# Designing a minibinder against a DUF4242 domain-containing protein

An exposed β-strand edge offers backbone hydrogen bonds, but water can satisfy those too. At this site on a DUF4242 domain-containing protein from Candidatus Thermoplasmatota, a binder must pair with such an edge while fitting the neighboring helix and loop, where nonpolar, polar and charged groups lie close together.

Target sequence: MTHVIVVHSWEDAQKEKVMEFATKVISMAKEKKLPAGLKLISVDLAENKNMAVCHWEVDTLDHLMQVAGSLQPTWKIEAFVAKNMYKKGLF

Starting 69-residue binder: SAFEEAFKDLDLTPEQRARLEARAEEVERSIGSDSAVIFSFSTPNVTYYFNLENDAGRPPRWYVRADRN

Backbone model:
């Protein structure tokens, strides 16, 4: 599995649709309805910057982008392979 | 460019085409290896959804899908 960071950037007029998209994807993750090979790890919202950062574990970047594109986002999505250099353990 | 060749037949005014090409050029300039970008471009009649995929060791690949408004 490959770690991928996804950055969503929107304008104020798009905020409602971004939140609908985020709610849908998070719901799919909680209900185990995401396609096989795609695992949502975290979603961080920077609401005052109109940005969200998502962390994924995926079989391929292409697969993730095909699924993301199928949901027809009207805002900018940028995704890139990333290496986790450090993650503090949970207690 | 790969973008210009792939999308020369889109139904755009010259002004719309110039804006789209400027945005695509900026996306191509800023994208790193092992990265992808999705964005949309709307006209009154059609919304276009673009993907750029830049896999390491391969030429960048553009995809487009159109959806009528």
């Amino acid at each position: 599995m490959t770690h991928v960071i996804v950055v969503h950037s929107w304008e104020d007029a798009q905020k409602e649709k971004v939140m609908e998209f985020a709610t849908k994807v998070i719901s799919m993750a909680k209900e185990k309805k995401l396609p096989a090979g795609l695992k949502l790890i975290s979603v961080d919202l920077a609401e005052n910057k109109n940005m969200a950062v998502c962390h994924w574990e995926v079989d391929t970047l292409d697969h993730l982008m095909q699924v993301a594109g199928s949901l027809q986002p009207t805002w900018k999505i940028e995704a890139f392979v990333a290496k986790n250099m450090y993650k503090k353990g949970l207690f | 460019s790969a973008f210009e060749e792939a999308f020369k037949d889109l139904d755009l005014t010259p002004e719309q085409r110039a804006r789209l090409e400027a945005r695509a050029e900026e996306v191509e300039r800023s994208i790193g290896s092992d990265s992808a970008v999705i964005f949309s471009f709307s006209t009154p009649n059609v919304t276009y959804y673009f993907n750029l995929e830049n896999d390491a060791g391969r030429p960048p690949r553009w995809y487009v899908r159109a959806d009528r408004n």

All structures and binding changes here come from a computational model that evaluates predicted interfaces, and none is measured.

Initially, the binder's first strand pairs with target Ile77, Ala79 and Val81, while its second and third strands reach the target's helix and loop. Each round makes replacements in the parent sequence, the best binder so far, and is judged against it.

## Round 1: Tyr49Ile

What happens when isoleucine replaces tyrosine on the second strand?

The replacement is predicted to be beneficial and is kept. Both residues lie against target Gln72, and binder Arg65 gains contact with target Ser70. A compact, branched side chain may fit this loop better than a ring.

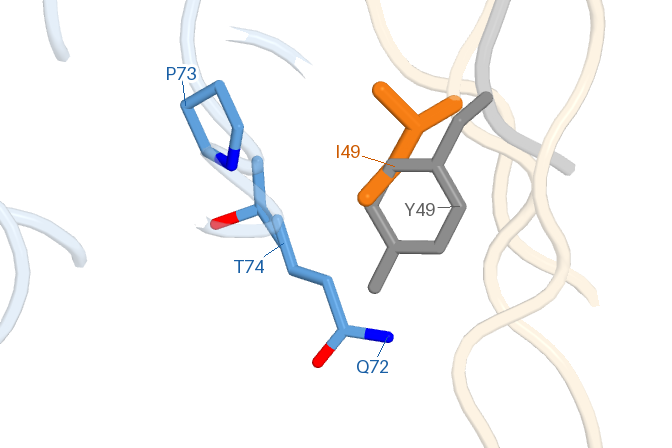
Tyr49Ile near target Gln72, Pro73 and Thr74, with the old side chain gray, the new one orange and target residues blue. Here and below, any dashes link polar atoms that lie close in one sampled model; some don't hold up in repeat predictions, and the text doesn't count them.

## Round 2: Ile49Ser

How does a small, polar serine fare at the same position?

It is predicted to weaken binding, so isoleucine stays. Serine loses the contact with target Gln72, probably because it is too short.

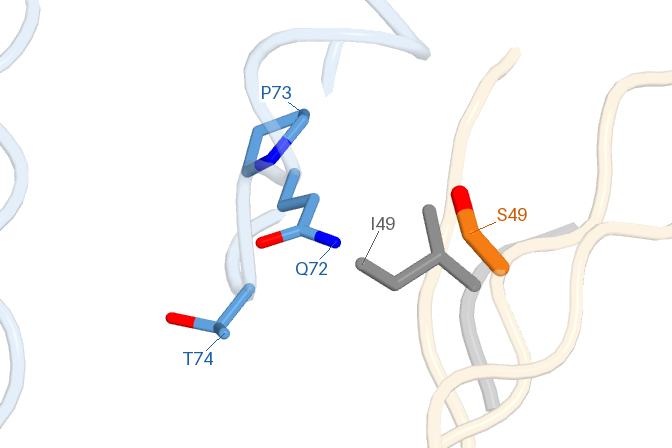
Ile49Ser beside target Gln72, Pro73 and Thr74.

## Round 3: Asp34Ser and Ser35Ala

What follows from trimming two neighbors on the first strand?

The pair is predicted to be strongly deleterious and is dropped. In the parent sequence, Asp34 forms a backbone hydrogen bond with target Val81, and Ser35 rests against target Phe80. The variant cannot be placed reliably, leaving its contacts and each replacement's role unknown.

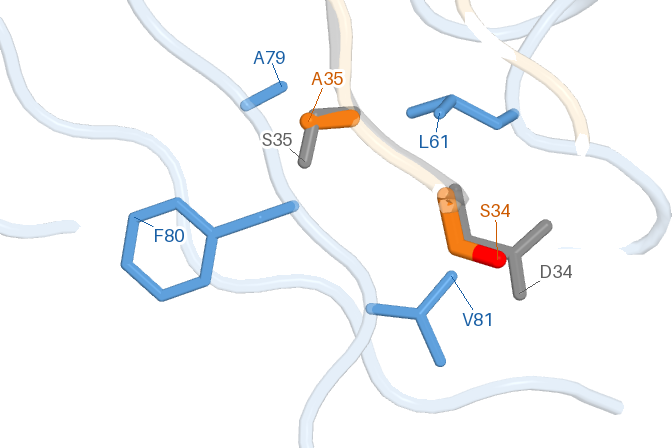
Asp34Ser and Ser35Ala with target Leu61, Ala79, Phe80 and Val81.

## Round 4: Asp67Arg

How does reversing a charge on the third strand affect binding?

It is predicted to strengthen binding greatly, and Arg67 is retained. Aspartate only grazes target Gln72, whereas arginine lies against it, despite the like charge of target Lys17 nearby. Binder Ile49 also reaches target Pro73, and binder Arg65 gains hydrogen bonds to target Gln66, so part of the benefit may be indirect.

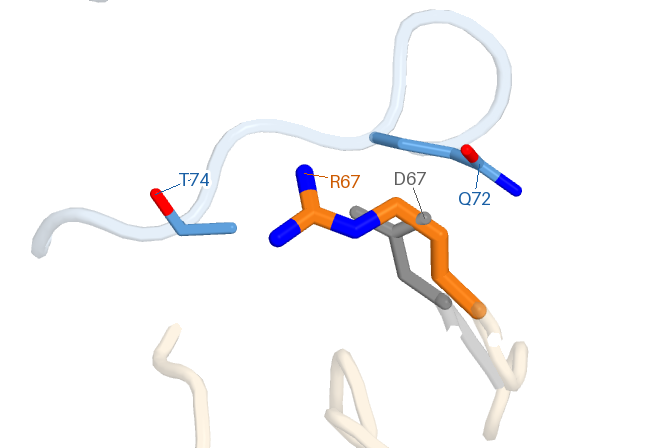
Asp67Arg near target Gln72 and Thr74.

## Round 5: Ala36Thr

What does a branched side chain do at this first-strand position?

Predicted binding becomes much weaker, so alanine remains. Threonine preserves alanine's contacts with target Met65 and Ala79 but loses Leu61. The binder shifts and lets go of target Phe80 and Val81, suggesting there is little spare room here.

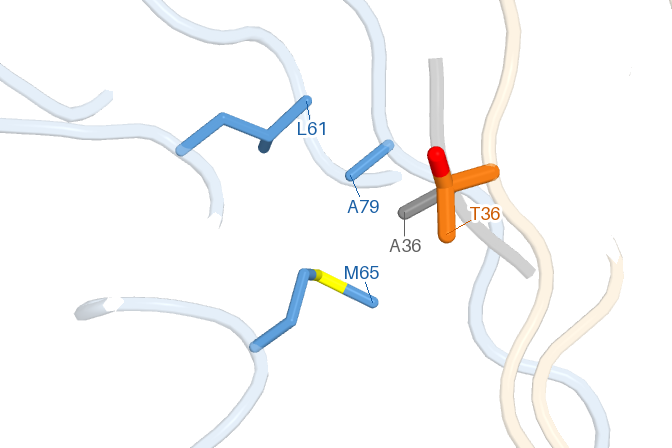
Ala36Thr among target Leu61, Met65 and Ala79.

## Round 6: Asn51His

Can histidine stand in for asparagine on the second strand?

The exchange is predicted to be deleterious and is not kept. Asparagine hydrogen-bonds to the backbone of target Met65, while histidine merely brushes Met65 and Gly69. Binder Ile38 and Ile49 also lose target Pro73, so the ring may disturb the surrounding fit.

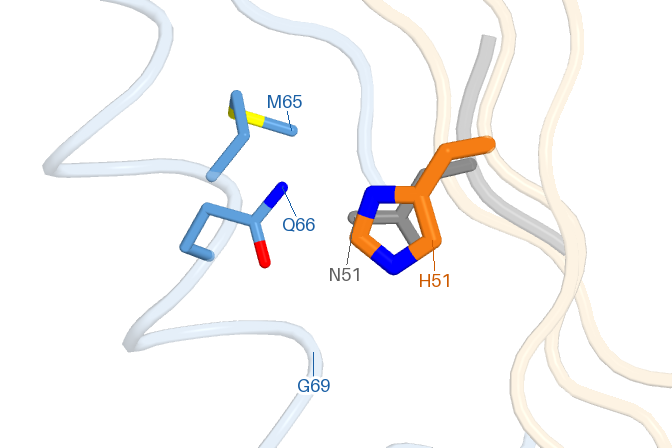
Asn51His beside target Met65, Gln66 and Gly69.

## Round 7: Arg23Lys and Ile38Leu

What comes of conservative replacements in the second helix and first strand?

Together they are predicted to be neutral, and the parent sequence stands. Lysine sits near the like-charged target Lys76, which arginine hardly contacts. Leucine retains target Pro73 and Ile77 but loses Met65 and Ala68. The contacts do not explain why this is tolerated.

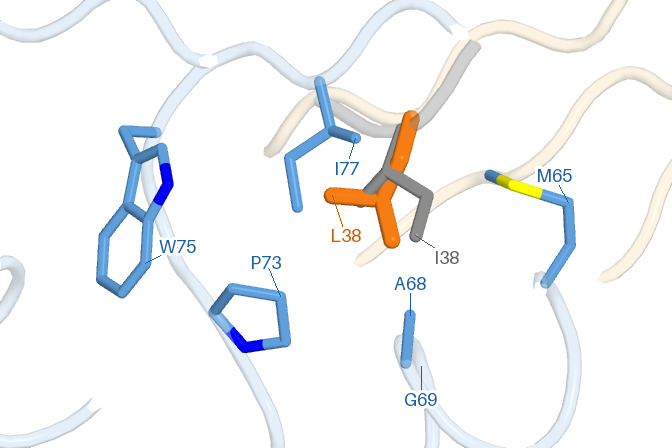
Ile38Leu with target Met65, Ala68, Pro73 and Ile77.

## Round 8: Arg65Thr

What if threonine replaces this third-strand arginine?

A large loss of binding is predicted, so arginine stays. It hydrogen-bonds to the backbone and side chain of target Gln66 and lies over Gly69 and Ser70. Threonine makes no lasting contact, presumably lacking the reach.

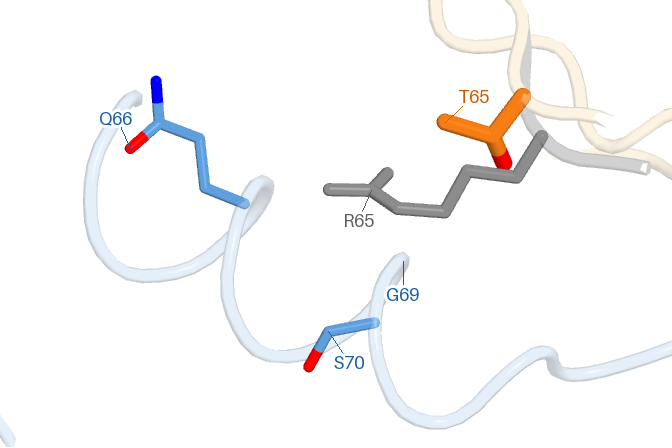
Arg65Thr near target Gln66, Gly69 and Ser70.

## Round 9: Ile49Ala and Tyr63Arg

How does a smaller second-strand residue combine with a new third-strand charge?

The combination is predicted to weaken binding and is set aside. Alanine gives up target Gln72 and Pro73, while Arg63 trades tyrosine's contact with target Gln66 for a salt bridge to Asp62. Lost loop packing would echo round 2, although either replacement could be responsible.

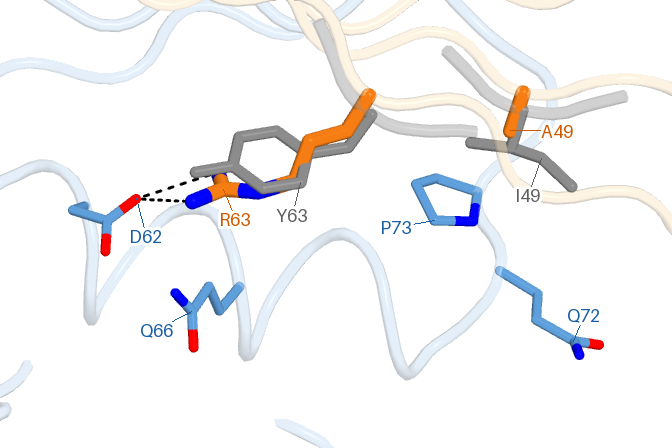
Tyr63Arg and Ile49Ala with target Asp62, Gln66, Gln72 and Pro73.

## Round 10: Glu53Arg

What does a charge reversal on the second strand bring?

It is predicted to be strongly deleterious, and glutamate remains. Arginine turns a like-charge pairing with target Asp62 into a salt bridge. However, the hydrogen bonds from binder Glu53 and Arg65 to target Gln66 disappear, which may outweigh the new attraction.

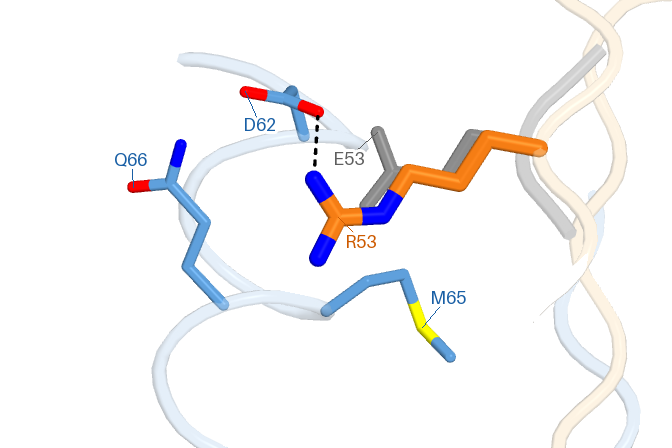
Glu53Arg beside target Asp62, Met65 and Gln66.

## Round 11: Ala36Leu and Arg65Lys

How do leucine on the first strand and lysine on the third fare together?

They are predicted to weaken binding sharply, and neither is kept. Leucine preserves alanine's contacts, but the binder shifts off target Phe80 and Val81, as in round 5. Lysine loses arginine's hold on the target helix, hinting that charge alone is insufficient. Their separate costs are unknown.

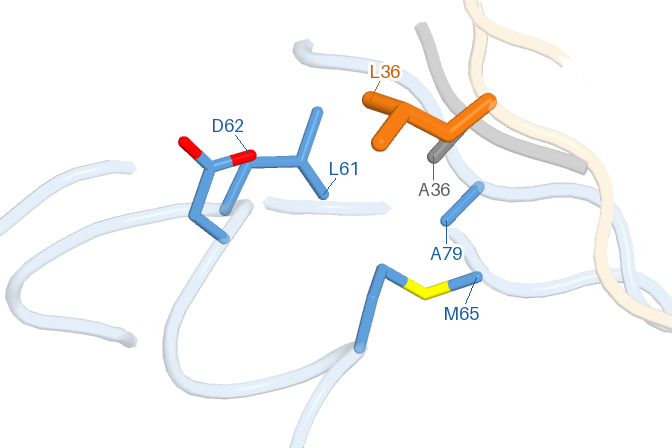
Ala36Leu among target Leu61, Asp62, Met65 and Ala79.

## Round 12: Ser30Arg and Glu53Tyr

What about arginine in the second helix with tyrosine on the second strand?

This pair is predicted to be deleterious and is discarded. Neither residue at position 30 engages the target consistently. Tyrosine still meets target Asp62 and Met65 but lacks glutamate's hydrogen bond to Gln66, one possible cause.

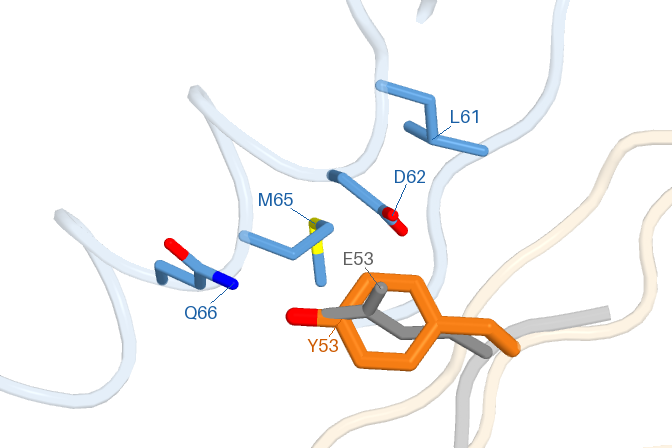
Glu53Tyr near target Leu61, Asp62, Met65 and Gln66.

## Round 13: Ile38Tyr

How does the first strand respond to an aromatic residue here?

Predicted binding falls steeply, so Ile38 stays. Isoleucine nestles among target Met65, Ala68, Pro73 and Ile77, whereas the tyrosine variant has no dependable bound arrangement. Its ring is probably too large for this nonpolar pocket.

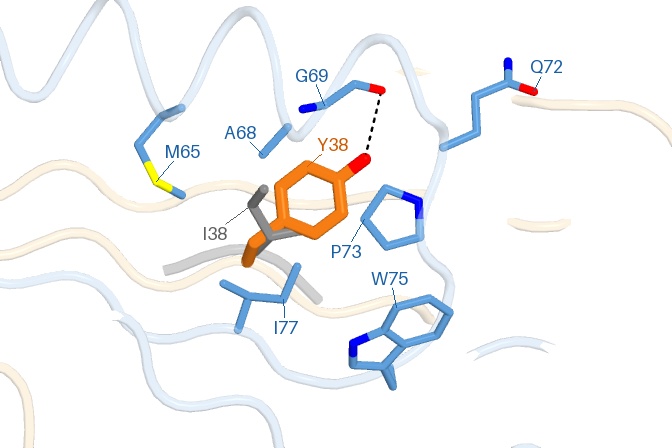
Ile38Tyr with target Met65, Ala68, Pro73, Trp75 and Ile77.

## Round 14: Phe3Tyr and Asp55Leu

What results from adding a hydroxyl in the first helix and making a loop residue nonpolar?

The pair is predicted to be beneficial, and both enter the parent sequence. Position 3 has no stable target contact either way. Leucine settles against target Leu61, which aspartate only skims. That hydrophobic contact is the likelier explanation, though neither replacement is tested alone.

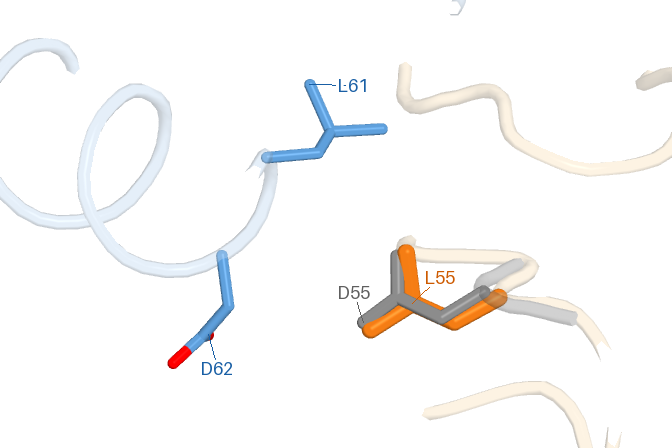
Asp55Leu beside target Leu61 and Asp62.

## Round 15: Val37Ala and Ile38Val

What happens when two nonpolar first-strand residues shrink?

Binding is predicted to weaken greatly, and both replacements are rejected. Position 37 remains in marginal contact, but Val38 loses target Ala68 and Pro73, and binder Asp34 unpairs from target Val81. An underfilled pocket may contribute.

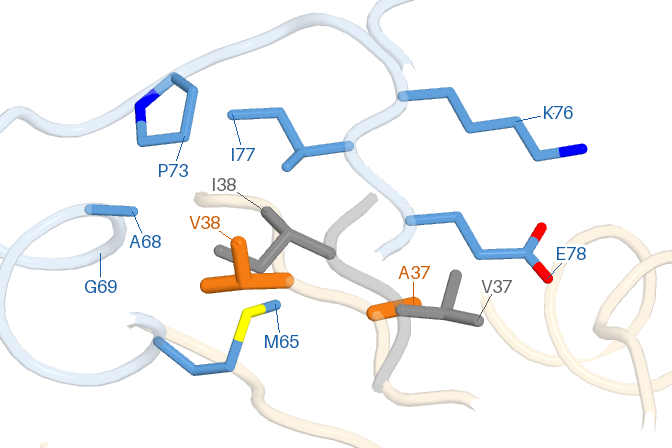
Ile38Val and Val37Ala with target Met65, Ala68, Pro73, Ile77 and Glu78.

## Round 16: Val37Leu and Ile49Leu

How does leucine serve on both the first and second strands?

The prediction is strongly deleterious, leaving the parent sequence unchanged. Leu37 meets target Lys76 and Glu78 more fully, and Leu49 adds target Gly69 and Pro73. Yet binder Arg65 loses target Ser70, and binder Arg67 loses target Gln72, so the added packing may displace useful neighbors.

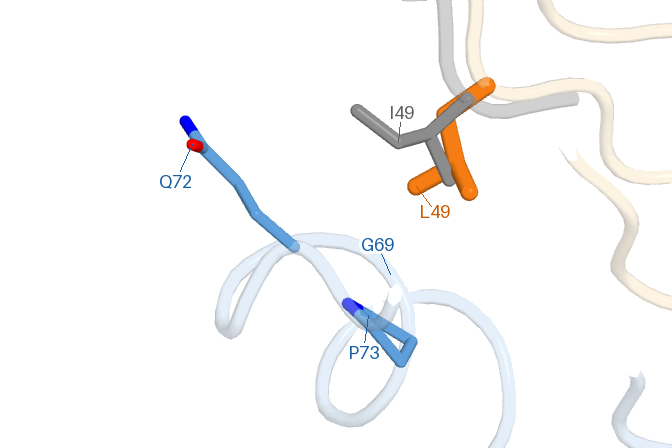
Ile49Leu near target Gly69, Gln72 and Pro73.

## Round 17: Leu55Phe

What does phenylalanine do in the binder's loop?

It is predicted to weaken binding substantially, so leucine is retained. The ring keeps target Leu61 and adds Asp62. These contacts do not readily explain the drop, though covering a carboxylate with a nonpolar group could be costly.

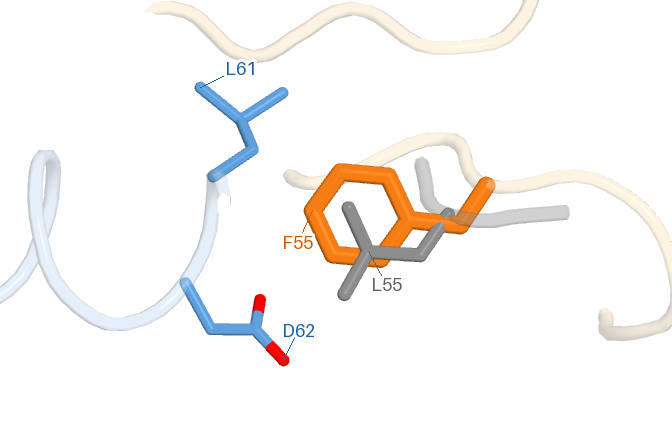
Leu55Phe beside target Leu61 and Asp62.

## Round 18: Val37Leu and Asn51Ile

What if the first-strand leucine is paired with isoleucine on the second strand?

The predicted effect is neutral, and neither is adopted. Glancing contacts become closer ones, Leu37 with target Lys76 and Glu78 and Ile51 with target Met65, while binder Arg65 loses its bond to the backbone of target Gln66. This points to Ile49Leu as the liability in round 16, unless Ile51 compensates here.

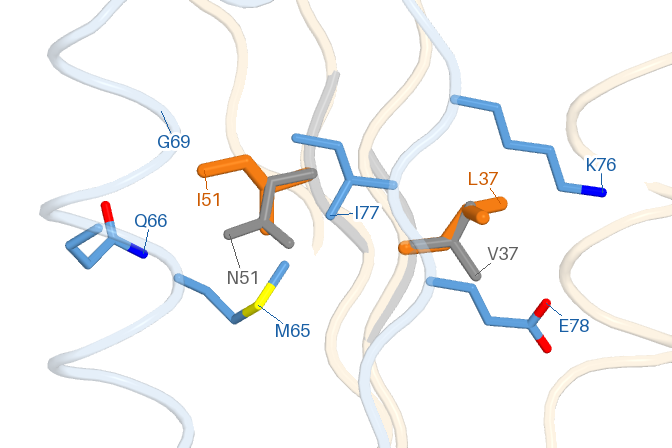
Val37Leu and Asn51Ile with target Met65, Gln66, Lys76 and Glu78.

## Round 19: Ala66Leu

How does enlarging this third-strand alanine affect binding?

The replacement is predicted to be neutral and is not carried forward. Both residues scarcely reach target Gln72, so the extra bulk probably lies outside the interface.

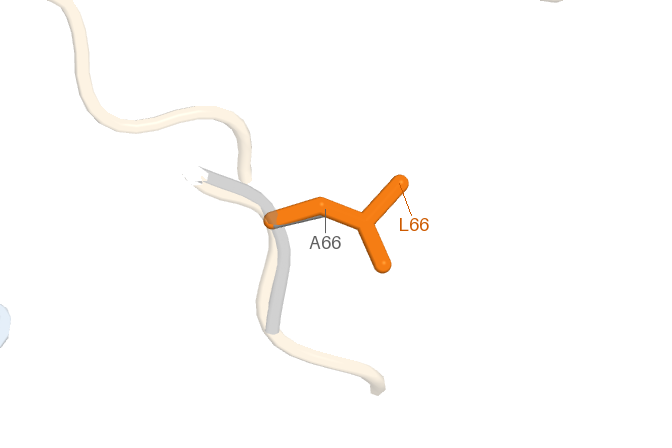
Ala66Leu, with no target residue close enough to be drawn.

## The resulting design

The best design comes from round 14 and carries Phe3Tyr, Tyr49Ile, Asp55Leu and Asp67Arg. It is predicted to bind far more strongly than the start, through a confidently modelled interface.

Final sequence: SAYEEAFKDLDLTPEQRARLEARAEEVERSIGSDSAVIFSFSTPNVTYIFNLENLAGRPPRWYVRARRN

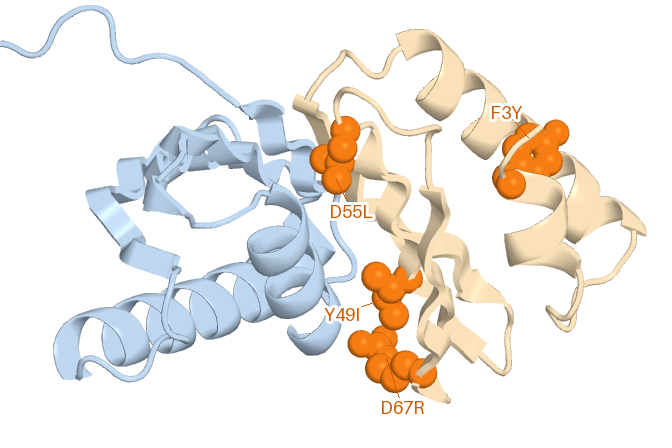
The final complex, with the target pale blue, the binder pale orange and side chains that differ from the start as orange spheres.

## What this target wants from a binder

The predictions favor a strand whose positions 34, 36 and 38 pair with target Val81, Ala79 and Ile77. Position 36 is best kept as small as alanine, while position 38 suits isoleucine or possibly leucine.

Around that strand, they favor binder Ile49 and a long Arg67 against target Gln72, Glu53 and Arg65 hydrogen-bonding to target Gln66, and probably a nonpolar Leu55 on target Leu61.

They disfavor extra bulk at binder position 36, aromatic rings at 38 or 55, and short side chains at 49 or 65. New salt bridges to target Asp62 bring no predicted gain in variants that also give up neighboring hydrogen bonds and packing.